# Nanobody design against the FAD assembly factor SdhE

The target was the FAD assembly factor SdhE from Alphaproteobacteria.

Target sequence: MTDDLEAARKRLSYRAHHRGTKEMDLILGPFADLFLPGYDATKLARFEAVLDQSDADLLSWVTGQSPLGQGADIELLGEVVAFAHKGLAK

Starting nanobody, numbered sequentially along the chain: EVQLVESGGGLVQPGGSLRLSCTASGMISLIIEMGWYRQAPGNQRELAATIINESITDYADSVKGRFTISRDKNTVYLQMNSLKPEDTAVYYCHLLAITLTGWVKEYWGQGTQVTVSS

Folding the sequences together gives this model.
């Protein structure tokens, strides 16, 4: 299902760039540009789960205003936070 | 709780070298970033070097080529070569981590003095 995988990458890239908040657009959009081309179906599903969280929850967590929810993908979310702090356009 | 233990500061002559280390311990689920900031008298604290995960590094322009940051698990190192008087400052270990209770938190060491003087 190679076409389904590319469709998923495009859909998730669009979602990452079109959040409801400027802060999350500036984090998730560039993150997706850099990493999604290399994701397999499993990693894309993990990233979709991150995108399914609300911007309010993600931003509150990234800024230290609330803890991560139960069952969250701590490793992938940690990569997102590391990217955000580094400011990676590279 | 989380603790940062720093070592390696001191007094050196211009052109000398020092190696700083900092070990993070406590209730940490994931280390996002570790690094070193410095503050000279009368100045704001500024980034010297930082490392994300164990490989992605960033350096202040004033230290590039002279300082090397590295990390082994919970310990970050700063190798400082070709030291200059303007490197004189208190150096603070910095940690950005996810705690065992799921919080993103940053932590600072107590600071270690580096003095570069004739």
């Amino acid at each position: 299902m190679t076409d389904d995988l590319e469709a998923a990458r495009k859909r998730l890239s669009y979602r990452a760039h079109h959040r409801g908040t400027k802060e999350m657009d500036l984090i998730l959009g560039p993150f997706a540009d850099l990493f999604l081309p290399g994701y397999d179906a499993t990693k894309l599903a993990r990233f979709e789960a991150v995108l399914d969280q609300s911007d309010a929850d993600l931003l509150s967590w990234v800024t230290g205003q609330s803890p991560l929810g139960q069952g969250a993908d701590i490793e992938l979310l940690g990569e997102v936070v590391a990217f955000a702090h580094k400011g990676l356009a590279k | 709780e989380v603790q940062l233990v720093e070592s390696g500061g001191g007094l050196v002559q211009p052109g000398g070298s020092l190696r700083l280390s900092c070990t993070a311990s406590g209730m940490i689920s994931l280390i996002i970033e570790m690094g070193w900031y410095r503050q000279a008298p009368g100045n704001q604290r500024e980034l010297a070097a930082t490392i994300i995960n164990e490989s992605i590094t960033d350096y202040a322009d004033s230290v590039k080529g002279r300082f090397t940051i590295s990390r082994d698990k919970n310990t970050v190192y700063l190798q400082m070569n070709s030291l200059k008087p303007e490197d004189t400052a208190v150096y603070y270990c910095h940690l950005l981590a996810i705690t065992l209770t799921g919080w993103v938190k940053e932590y600072w060491g107590q600071g270690t003095q580096v003095t570069v003087s004739s």

All structures and binding effects here were predicted by computation, not measured.

Mutant 1. The binder's isoleucine 32 (CDR1), which lay against target Val81 and Ala82, was changed to aspartate, and threonine 57 (CDR2), which had no regular partner, to isoleucine. Incorporating these swaps was predicted to reduce affinity, so the starting sequence remained the working design. The mutant could not be placed reliably on the target. Burying a carboxylate against nonpolar side chains is costly, which made Asp32 the likelier cause.

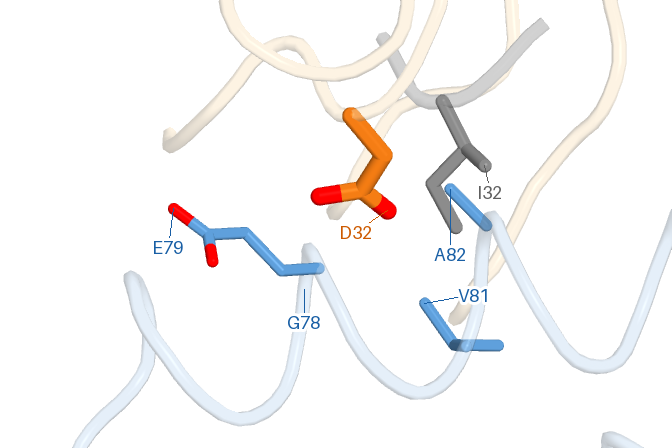
Isoleucine 32 to aspartate near target Val81 and Ala82, with the old side chain gray, the new one orange and target residues blue. In every panel, a dashed line is a polar contact in that particular model; only those that persist from model to model count as bonds in the text.

Mutant 2. Isoleucine 32 went to arginine, and isoleucine 98 (CDR3), which touched target Trp61 and Ile74, to phenylalanine. With both installed, the nanobody was predicted to be a far inferior binder, and its position on the target became uncertain. A long, charged arginine probably suited the Val81 and Ala82 patch poorly, although the effect of Phe98 could not be separated.

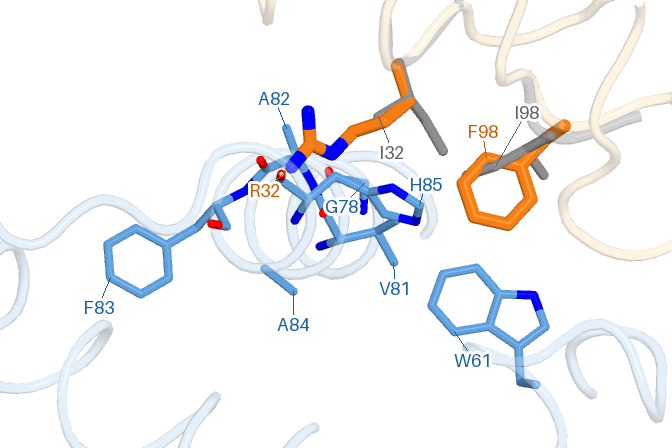
Isoleucine 32 to arginine and isoleucine 98 to phenylalanine, overlaid on the earlier pose near target Trp61, Val81 and Ala82.

Mutant 3. Isoleucines 32 and 98, both on nonpolar target surface, became leucine. Aspartate 58 (CDR2), against target Lys86, became glutamate, and threonine 101 (CDR3), grazing target Pro67, became asparagine. Swapping these in left a weaker predicted binder with no dependable binding mode. All four were conservative, so shape may have mattered as well as polarity, but no single swap could be blamed.

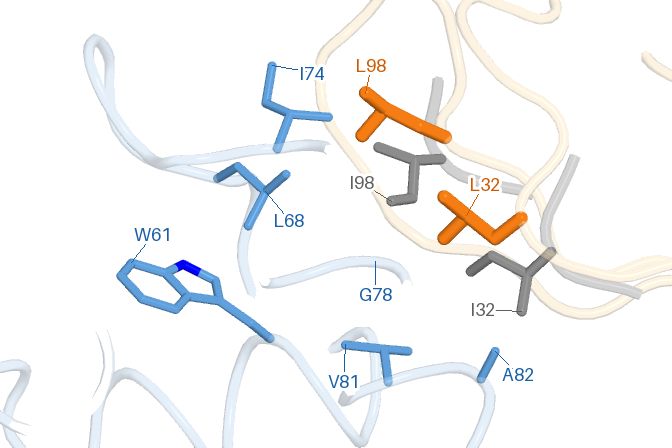
Isoleucines 32 and 98 to leucine, near target Trp61, Ile74, Val81 and Ala82.

Mutant 4. Serine 29 (CDR1), which brushed target Ile74, was changed to histidine. Glycine 102 (CDR3), whose backbone hydrogen-bonded to target Trp61 and Leu68, was changed to alanine. Carrying these swaps, the binder was predicted to bind much like the working design, and neither was kept. His29 settled against Ile74, while Ala102 retained the Leu68 bond and lost the one to Trp61. The gain and loss may have cancelled.

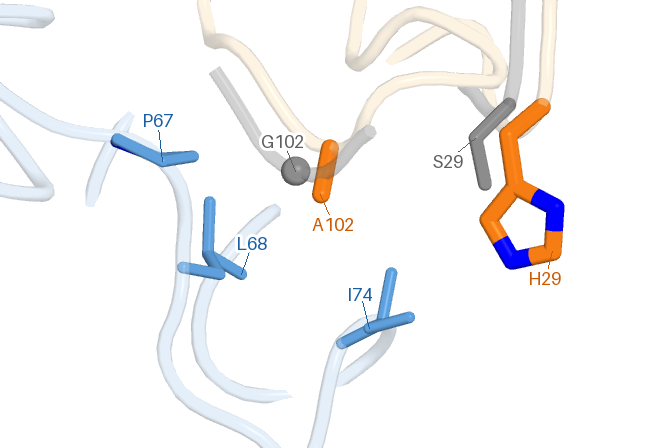
Serine 29 to histidine and glycine 102 to alanine, beside target Pro67, Leu68 and Ile74.

Mutant 5. Glycine 102 to alanine was paired with threonine 57 to leucine, at a position without steady contacts. Following these swaps, the binder was expected to hold the target about as tightly as before. Leu57 found no partner, and Ala102 again bonded only to target Leu68. Binder Ile98 and Val104 left target Trp61, while His94 and Glu106 reached target His85 and Leu96 reached target Val81, apparently an even trade.

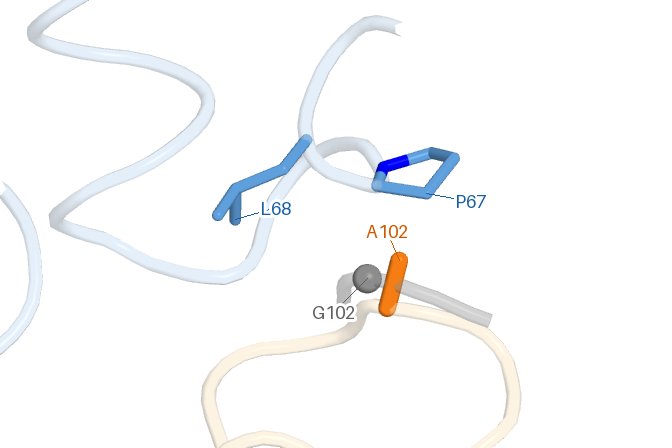
Glycine 102 to alanine beside target Pro67 and Leu68.

Mutant 6. Isoleucine 32, on target Val81 and Ala82, went to methionine, and leucine 96 (CDR3), on target His85, to serine. Under these swaps, predicted binding was worse, and the complex was poorly defined. Serine probably gave up cover over His85, and flexible methionine may have fitted less well than branched isoleucine. Every replacement at 32 had now accompanied a loss, though always alongside other swaps.

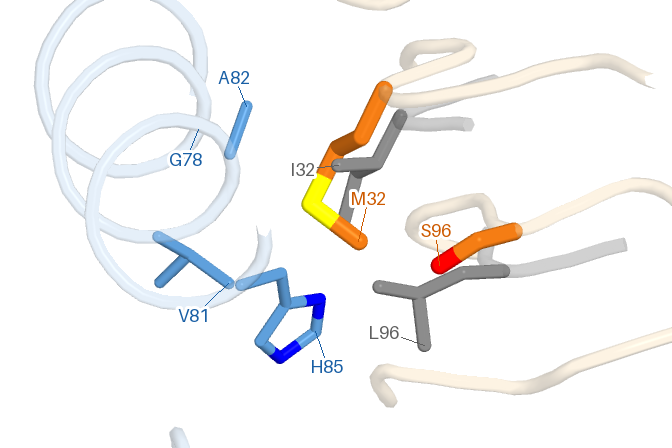
Isoleucine 32 to methionine and leucine 96 to serine, near target Val81, Ala82 and His85.

Mutant 7. Aspartate 58, next to target Lys86, became glutamine, and isoleucine 98, against target Trp61 and Ile74, became proline. Incorporating the pair lowered predicted affinity, and no trustworthy placement emerged. Proline restricts the backbone and may have distorted CDR3, while glutamine removed a negative charge near the lysine. Either could have been responsible.

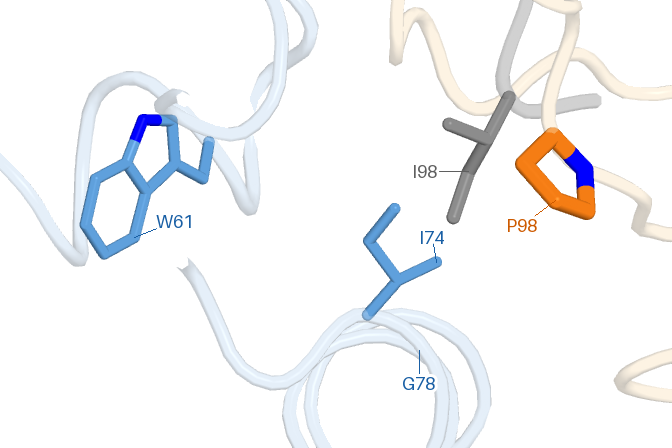
Isoleucine 98 to proline near target Trp61, Ile74 and Gly78.

Mutant 8. Two CDR2 residues without lasting target contacts were changed, asparagine 53 to phenylalanine and threonine 57 to tyrosine. With these installed, the nanobody was modelled as a roughly equivalent binder, and the working design stood. Phe53 rested on target Gly78 and Glu79, while Tyr57 stayed out of the interface. A ring beside a charged glutamate probably offered little hydrophobic benefit.

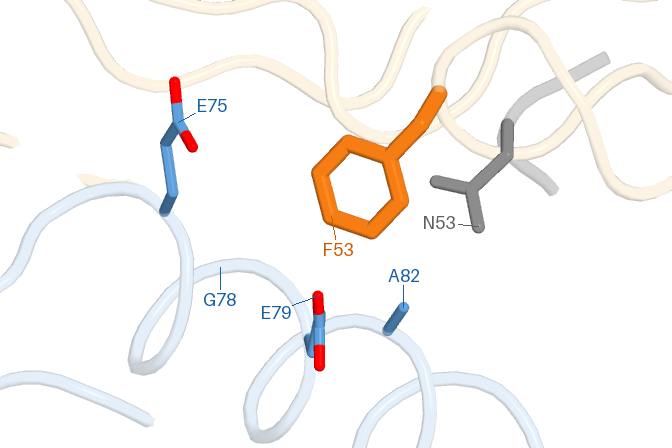
Asparagine 53 to phenylalanine near target Gly78 and Glu79.

Mutant 9. Threonine 57 to tyrosine was combined with tryptophan 103 (CDR3) to asparagine. The tryptophan had covered the target loop from Gly64 to Pro67. Swapping these in gave a weaker predicted binder whose docking was unclear. Because Tyr57 had been tolerated in mutant 8, Asn103 was the probable cause, being too small and polar to replace the ring against this loop.

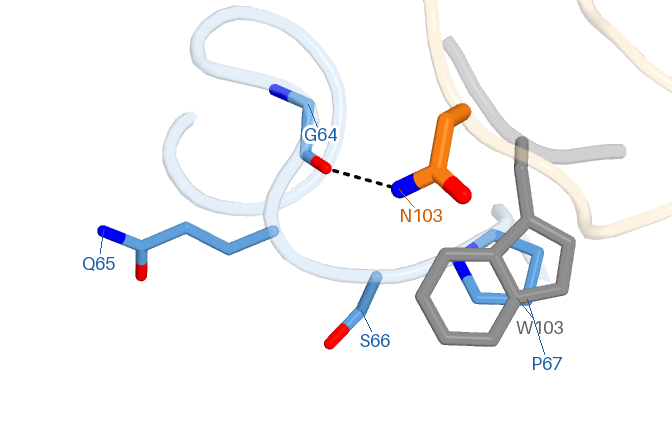
Tryptophan 103 to asparagine beside target Gly64, Gln65, Ser66 and Pro67.

Mutant 10. Serine 29, at the edge of target Ile74, became methionine, and isoleucine 52 (CDR2), against target Ala82 and Lys86, became proline. Threonine 57, outside the interface, became glutamate, and valine 104 (CDR3), on target Trp61, became methionine. Carrying all four, the binder was predicted to bind worse than the working design. No convincing complex was available to explain this, though proline may have disturbed the CDR2 backbone.

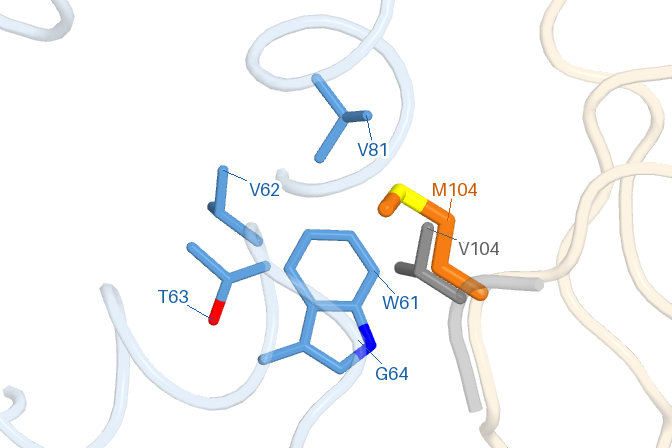
Valine 104 to methionine near target Trp61, Val62 and Val81.

Mutant 11. Glycine 102, bonded to target Trp61 and Leu68, went to methionine, and tryptophan 103, along the target's Gly64 to Pro67 loop, went to leucine. Following these swaps, predicted binding was about as tight as before, and neither was retained. Met102 kept the Leu68 backbone bond and added side-chain contact there, but Leu103 reached only Ser66 and Pro67. The Trp61 contacts disappeared, as did binder Ile52's contact with target Lys86. Better packing at 102 may have offset these losses.

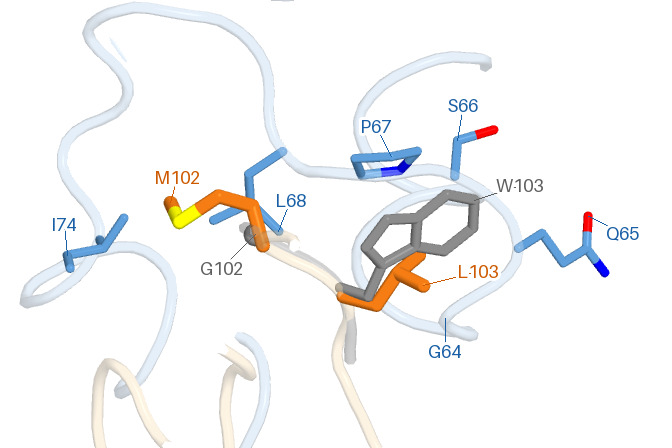
Glycine 102 to methionine and tryptophan 103 to leucine, along target Gly64 to Leu68.

Mutant 12. Leucine 30 (CDR1), which skimmed target Ile74, Glu75 and Gly78, became tyrosine, and leucine 96, on target His85, became glutamate. Under these swaps, predicted binding was essentially unaffected, and the working design did not change. Tyr30 lay more fully on the same residues, Glu96 hydrogen-bonded to His85, and binder Ile52 lost target Lys86. The cost of shedding water from the glutamate may have absorbed any gain.

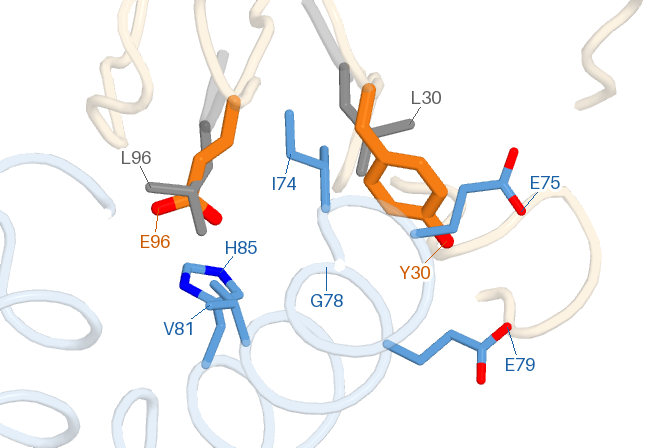
Leucine 30 to tyrosine and leucine 96 to glutamate, near target Ile74, Glu75, Gly78 and His85.

Mutant 13. Glycine 102, with its backbone bonds to target Trp61 and Leu68, was changed to leucine, and lysine 105 (CDR3), which had no stable partner, to arginine. Incorporating these swaps boosted predicted affinity greatly, and this mutant became the working design. Leu102 kept the Leu68 backbone bond and nestled against that residue, while Arg105 hydrogen-bonded to the backbone of target Gly64. Binder residues 98, 102 and 104 all released Trp61. CDR3 probably benefited from gripping the target loop at both ends, though neither swap was tested alone.

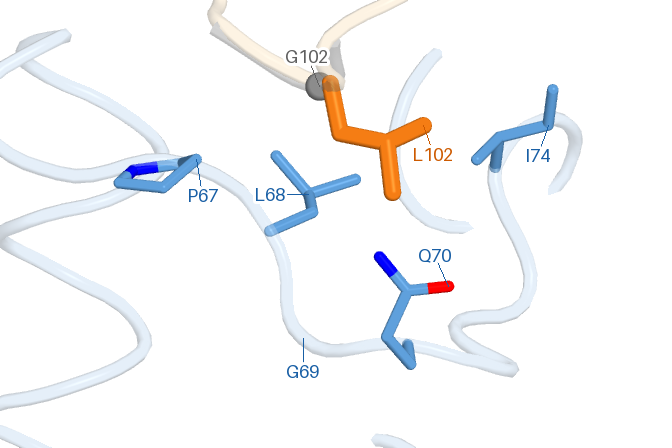
Glycine 102 to leucine near target Pro67, Leu68 and Ile74.

Mutant 14. In the new working design, leucine 30, now resting on target Ile74, went to tyrosine, and glutamate 54 (CDR2), without a consistent contact, went to glutamine. With both installed, the nanobody was predicted to be an inferior binder, and the mutant was dropped. Tyr30 touched target Ile74 and Glu75, and Gln54 remained unengaged. These contacts did not account for the decline.

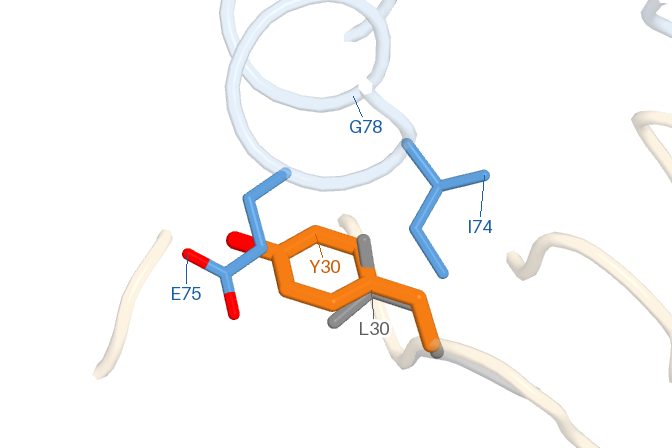
Leucine 30 to tyrosine near target Ile74, Glu75 and Gly78.

Mutant 15. Leucine 30 became tyrosine and isoleucine 98 became phenylalanine; both old residues had touched target Ile74. Isoleucine 52, on target Ala82, became threonine, and tryptophan 103, on target Gly64 to Pro67, became tyrosine. Swapping these in produced a stronger predicted binder, which became the working design. Phe98 spanned target Leu68, Ile74 and Gly78, and Thr52 hydrogen-bonded to target Glu79. Tyr30 added target Glu75, and Tyr103 covered Gln65 to Pro67. Binder Glu33 also reached target Ala82, and Leu47 and Thr50 reached target Lys86. Fuller nonpolar packing and a polar partner for Glu79 plausibly helped, but the credit could not be divided. Tolerance of Phe98 here pointed toward Arg32 as the problem in mutant 2.

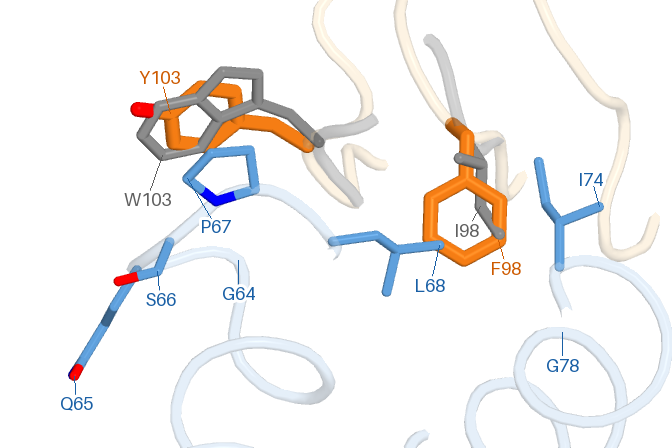
Isoleucine 98 to phenylalanine and tryptophan 103 to tyrosine, near target Gln65 to Leu68, Ile74 and Gly78.

Mutant 16. Threonine 52, hydrogen-bonded to target Glu79, went to arginine, and phenylalanine 98, among target Leu68, Ile74 and Gly78, went to tyrosine. Carrying these, the binder was computed to bind worse than the working design. Salt bridges formed from Arg52 to Glu79 and from binder Asp58 to target Lys86, and Tyr98 hydrogen-bonded to the Ile74 and Gly78 backbone. However, binder Ile32 lost target Ala82, and Glu54 lost its backbone bond to Glu79. The larger side chains may have displaced their neighbours, outweighing the new polar contacts.

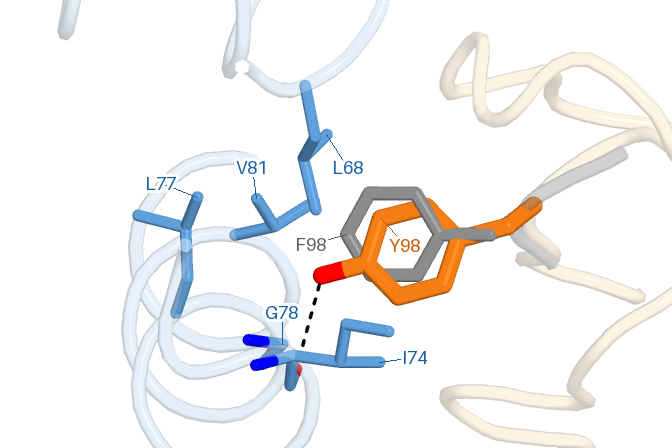
Phenylalanine 98 to tyrosine near target Leu68, Ile74 and Gly78.

Mutant 17. Tyrosine 30, on target Ile74 and Glu75, and leucine 102, on target Leu68, both became histidine. Asparagine 53, grazing target Glu79, became serine. Glutamate 54, now backbone-bonded to Glu79 and close to the like charges of Glu75 and Glu79, became leucine. Following these swaps, the binder was expected to bind less tightly. His30 lost Glu75, while Ser53 and His102 kept the earlier contacts. Leu54 retained the backbone bond and removed the repulsion, but put a nonpolar group against both acids. That mismatch, or the more polar histidines, may have caused the loss.

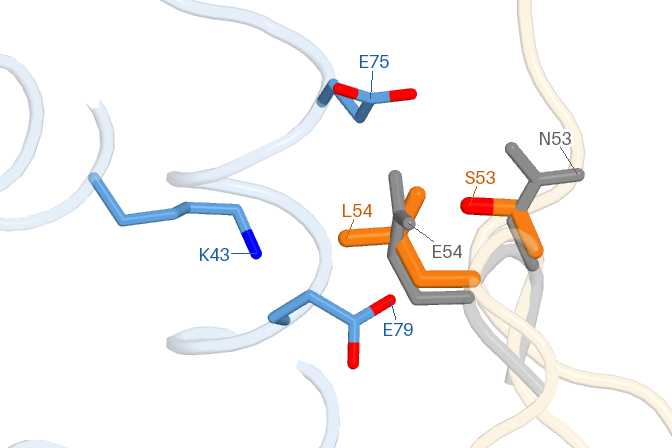
Asparagine 53 to serine and glutamate 54 to leucine, near target Glu75 and Glu79.

Mutant 18. Threonine 52, bonded to target Glu79, went to leucine, and tyrosine 103, on target Gln65 to Pro67, went back to tryptophan. Under these swaps, predicted binding was far worse. Trp103 regained target Gly64, and Leu52 touched Glu79 and Ala82 without a hydrogen bond. Binder Asn53 bonded to Glu79 instead, and Asp58 formed a salt bridge with target Lys86, but Ile32 and Glu33 lost Ala82 and Leu47 lost Lys86. Since tryptophan had served in earlier working designs, crowding by Leu52 seemed the likelier cause.

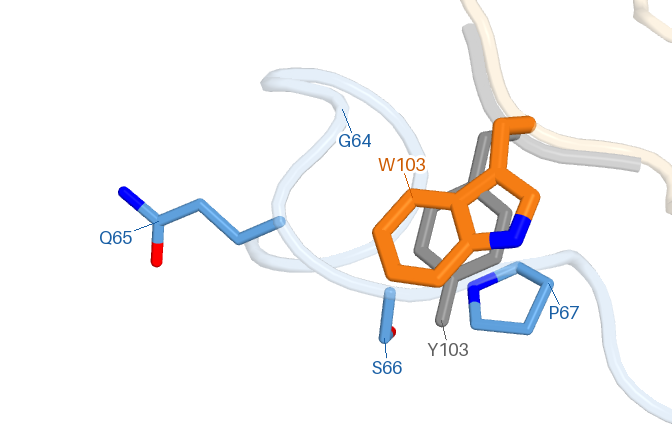
Tyrosine 103 to tryptophan beside target Gly64, Gln65, Ser66 and Pro67.

Mutant 19. Serine 29, by now without a steady contact, became arginine, and glutamate 54, near target Glu75 and Glu79, became glutamine. Incorporating these swaps raised predicted affinity, and both were kept. Arg29 only brushed target Ile74. Gln54 preserved the contact and backbone bond with Glu79, shedding the like charge while staying polar. Relief of repulsion was a plausible reason, and would not have applied in mutant 14, where position 54 was not engaged. Arg29's positive charge may also have helped near this acidic surface.

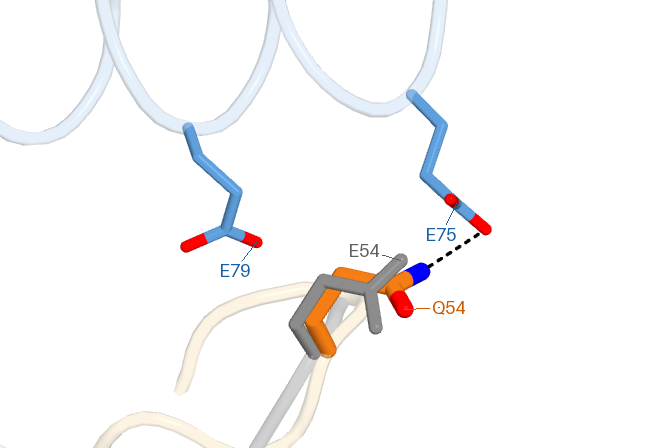
Glutamate 54 to glutamine near target Glu75 and Glu79.

Mutant 19 was the best design overall, with a confidently modelled interface and far better predicted binding than the start. It carried Leu102 and Arg105 from mutant 13; Tyr30, Thr52, Phe98 and Tyr103 from mutant 15; and its own Arg29 and Gln54.

Final sequence: EVQLVESGGGLVQPGGSLRLSCTASGMIRYIIEMGWYRQAPGNQRELAATITNQSITDYADSVKGRFTISRDKNTVYLQMNSLKPEDTAVYYCHLLAFTLTLYVREYWGQGTQVTVSS

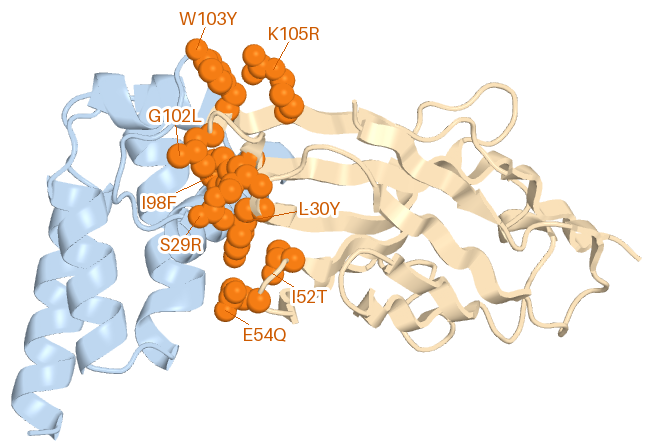
The final complex, with the target pale blue, the binder pale orange and side chains differing from the start as orange spheres.

For this target, the predictions favored nonpolar packing ringed by polar contacts, although swaps were always judged in groups. In CDR3, they favored phenylalanine at 98 against target Leu68, Ile74 and Gly78, leucine at 102 with its backbone bonded to Leu68, an aromatic ring at 103 over Gln65 to Pro67, and arginine at 105 reaching the Gly64 backbone. Contact with target Trp61 appeared dispensable.

Along the target's helical face, they favored keeping binder Ile32 on Val81 and Ala82 and Leu96 on Val81 and His85, with Tyr30 beside Ile74 and Glu75. Target Glu79 was best served by neutral polar residues, threonine at 52 and glutamine at 54. Binder Glu33 and Thr50 supplied polar partners for target Lys86, as Glu106 did for His85. The predictions argued against replacing Ile32, especially with a charged residue, and against proline at 52 or 98, a small polar residue at 103, a bulkier replacement for Thr52, or an acid facing target Glu75 and Glu79.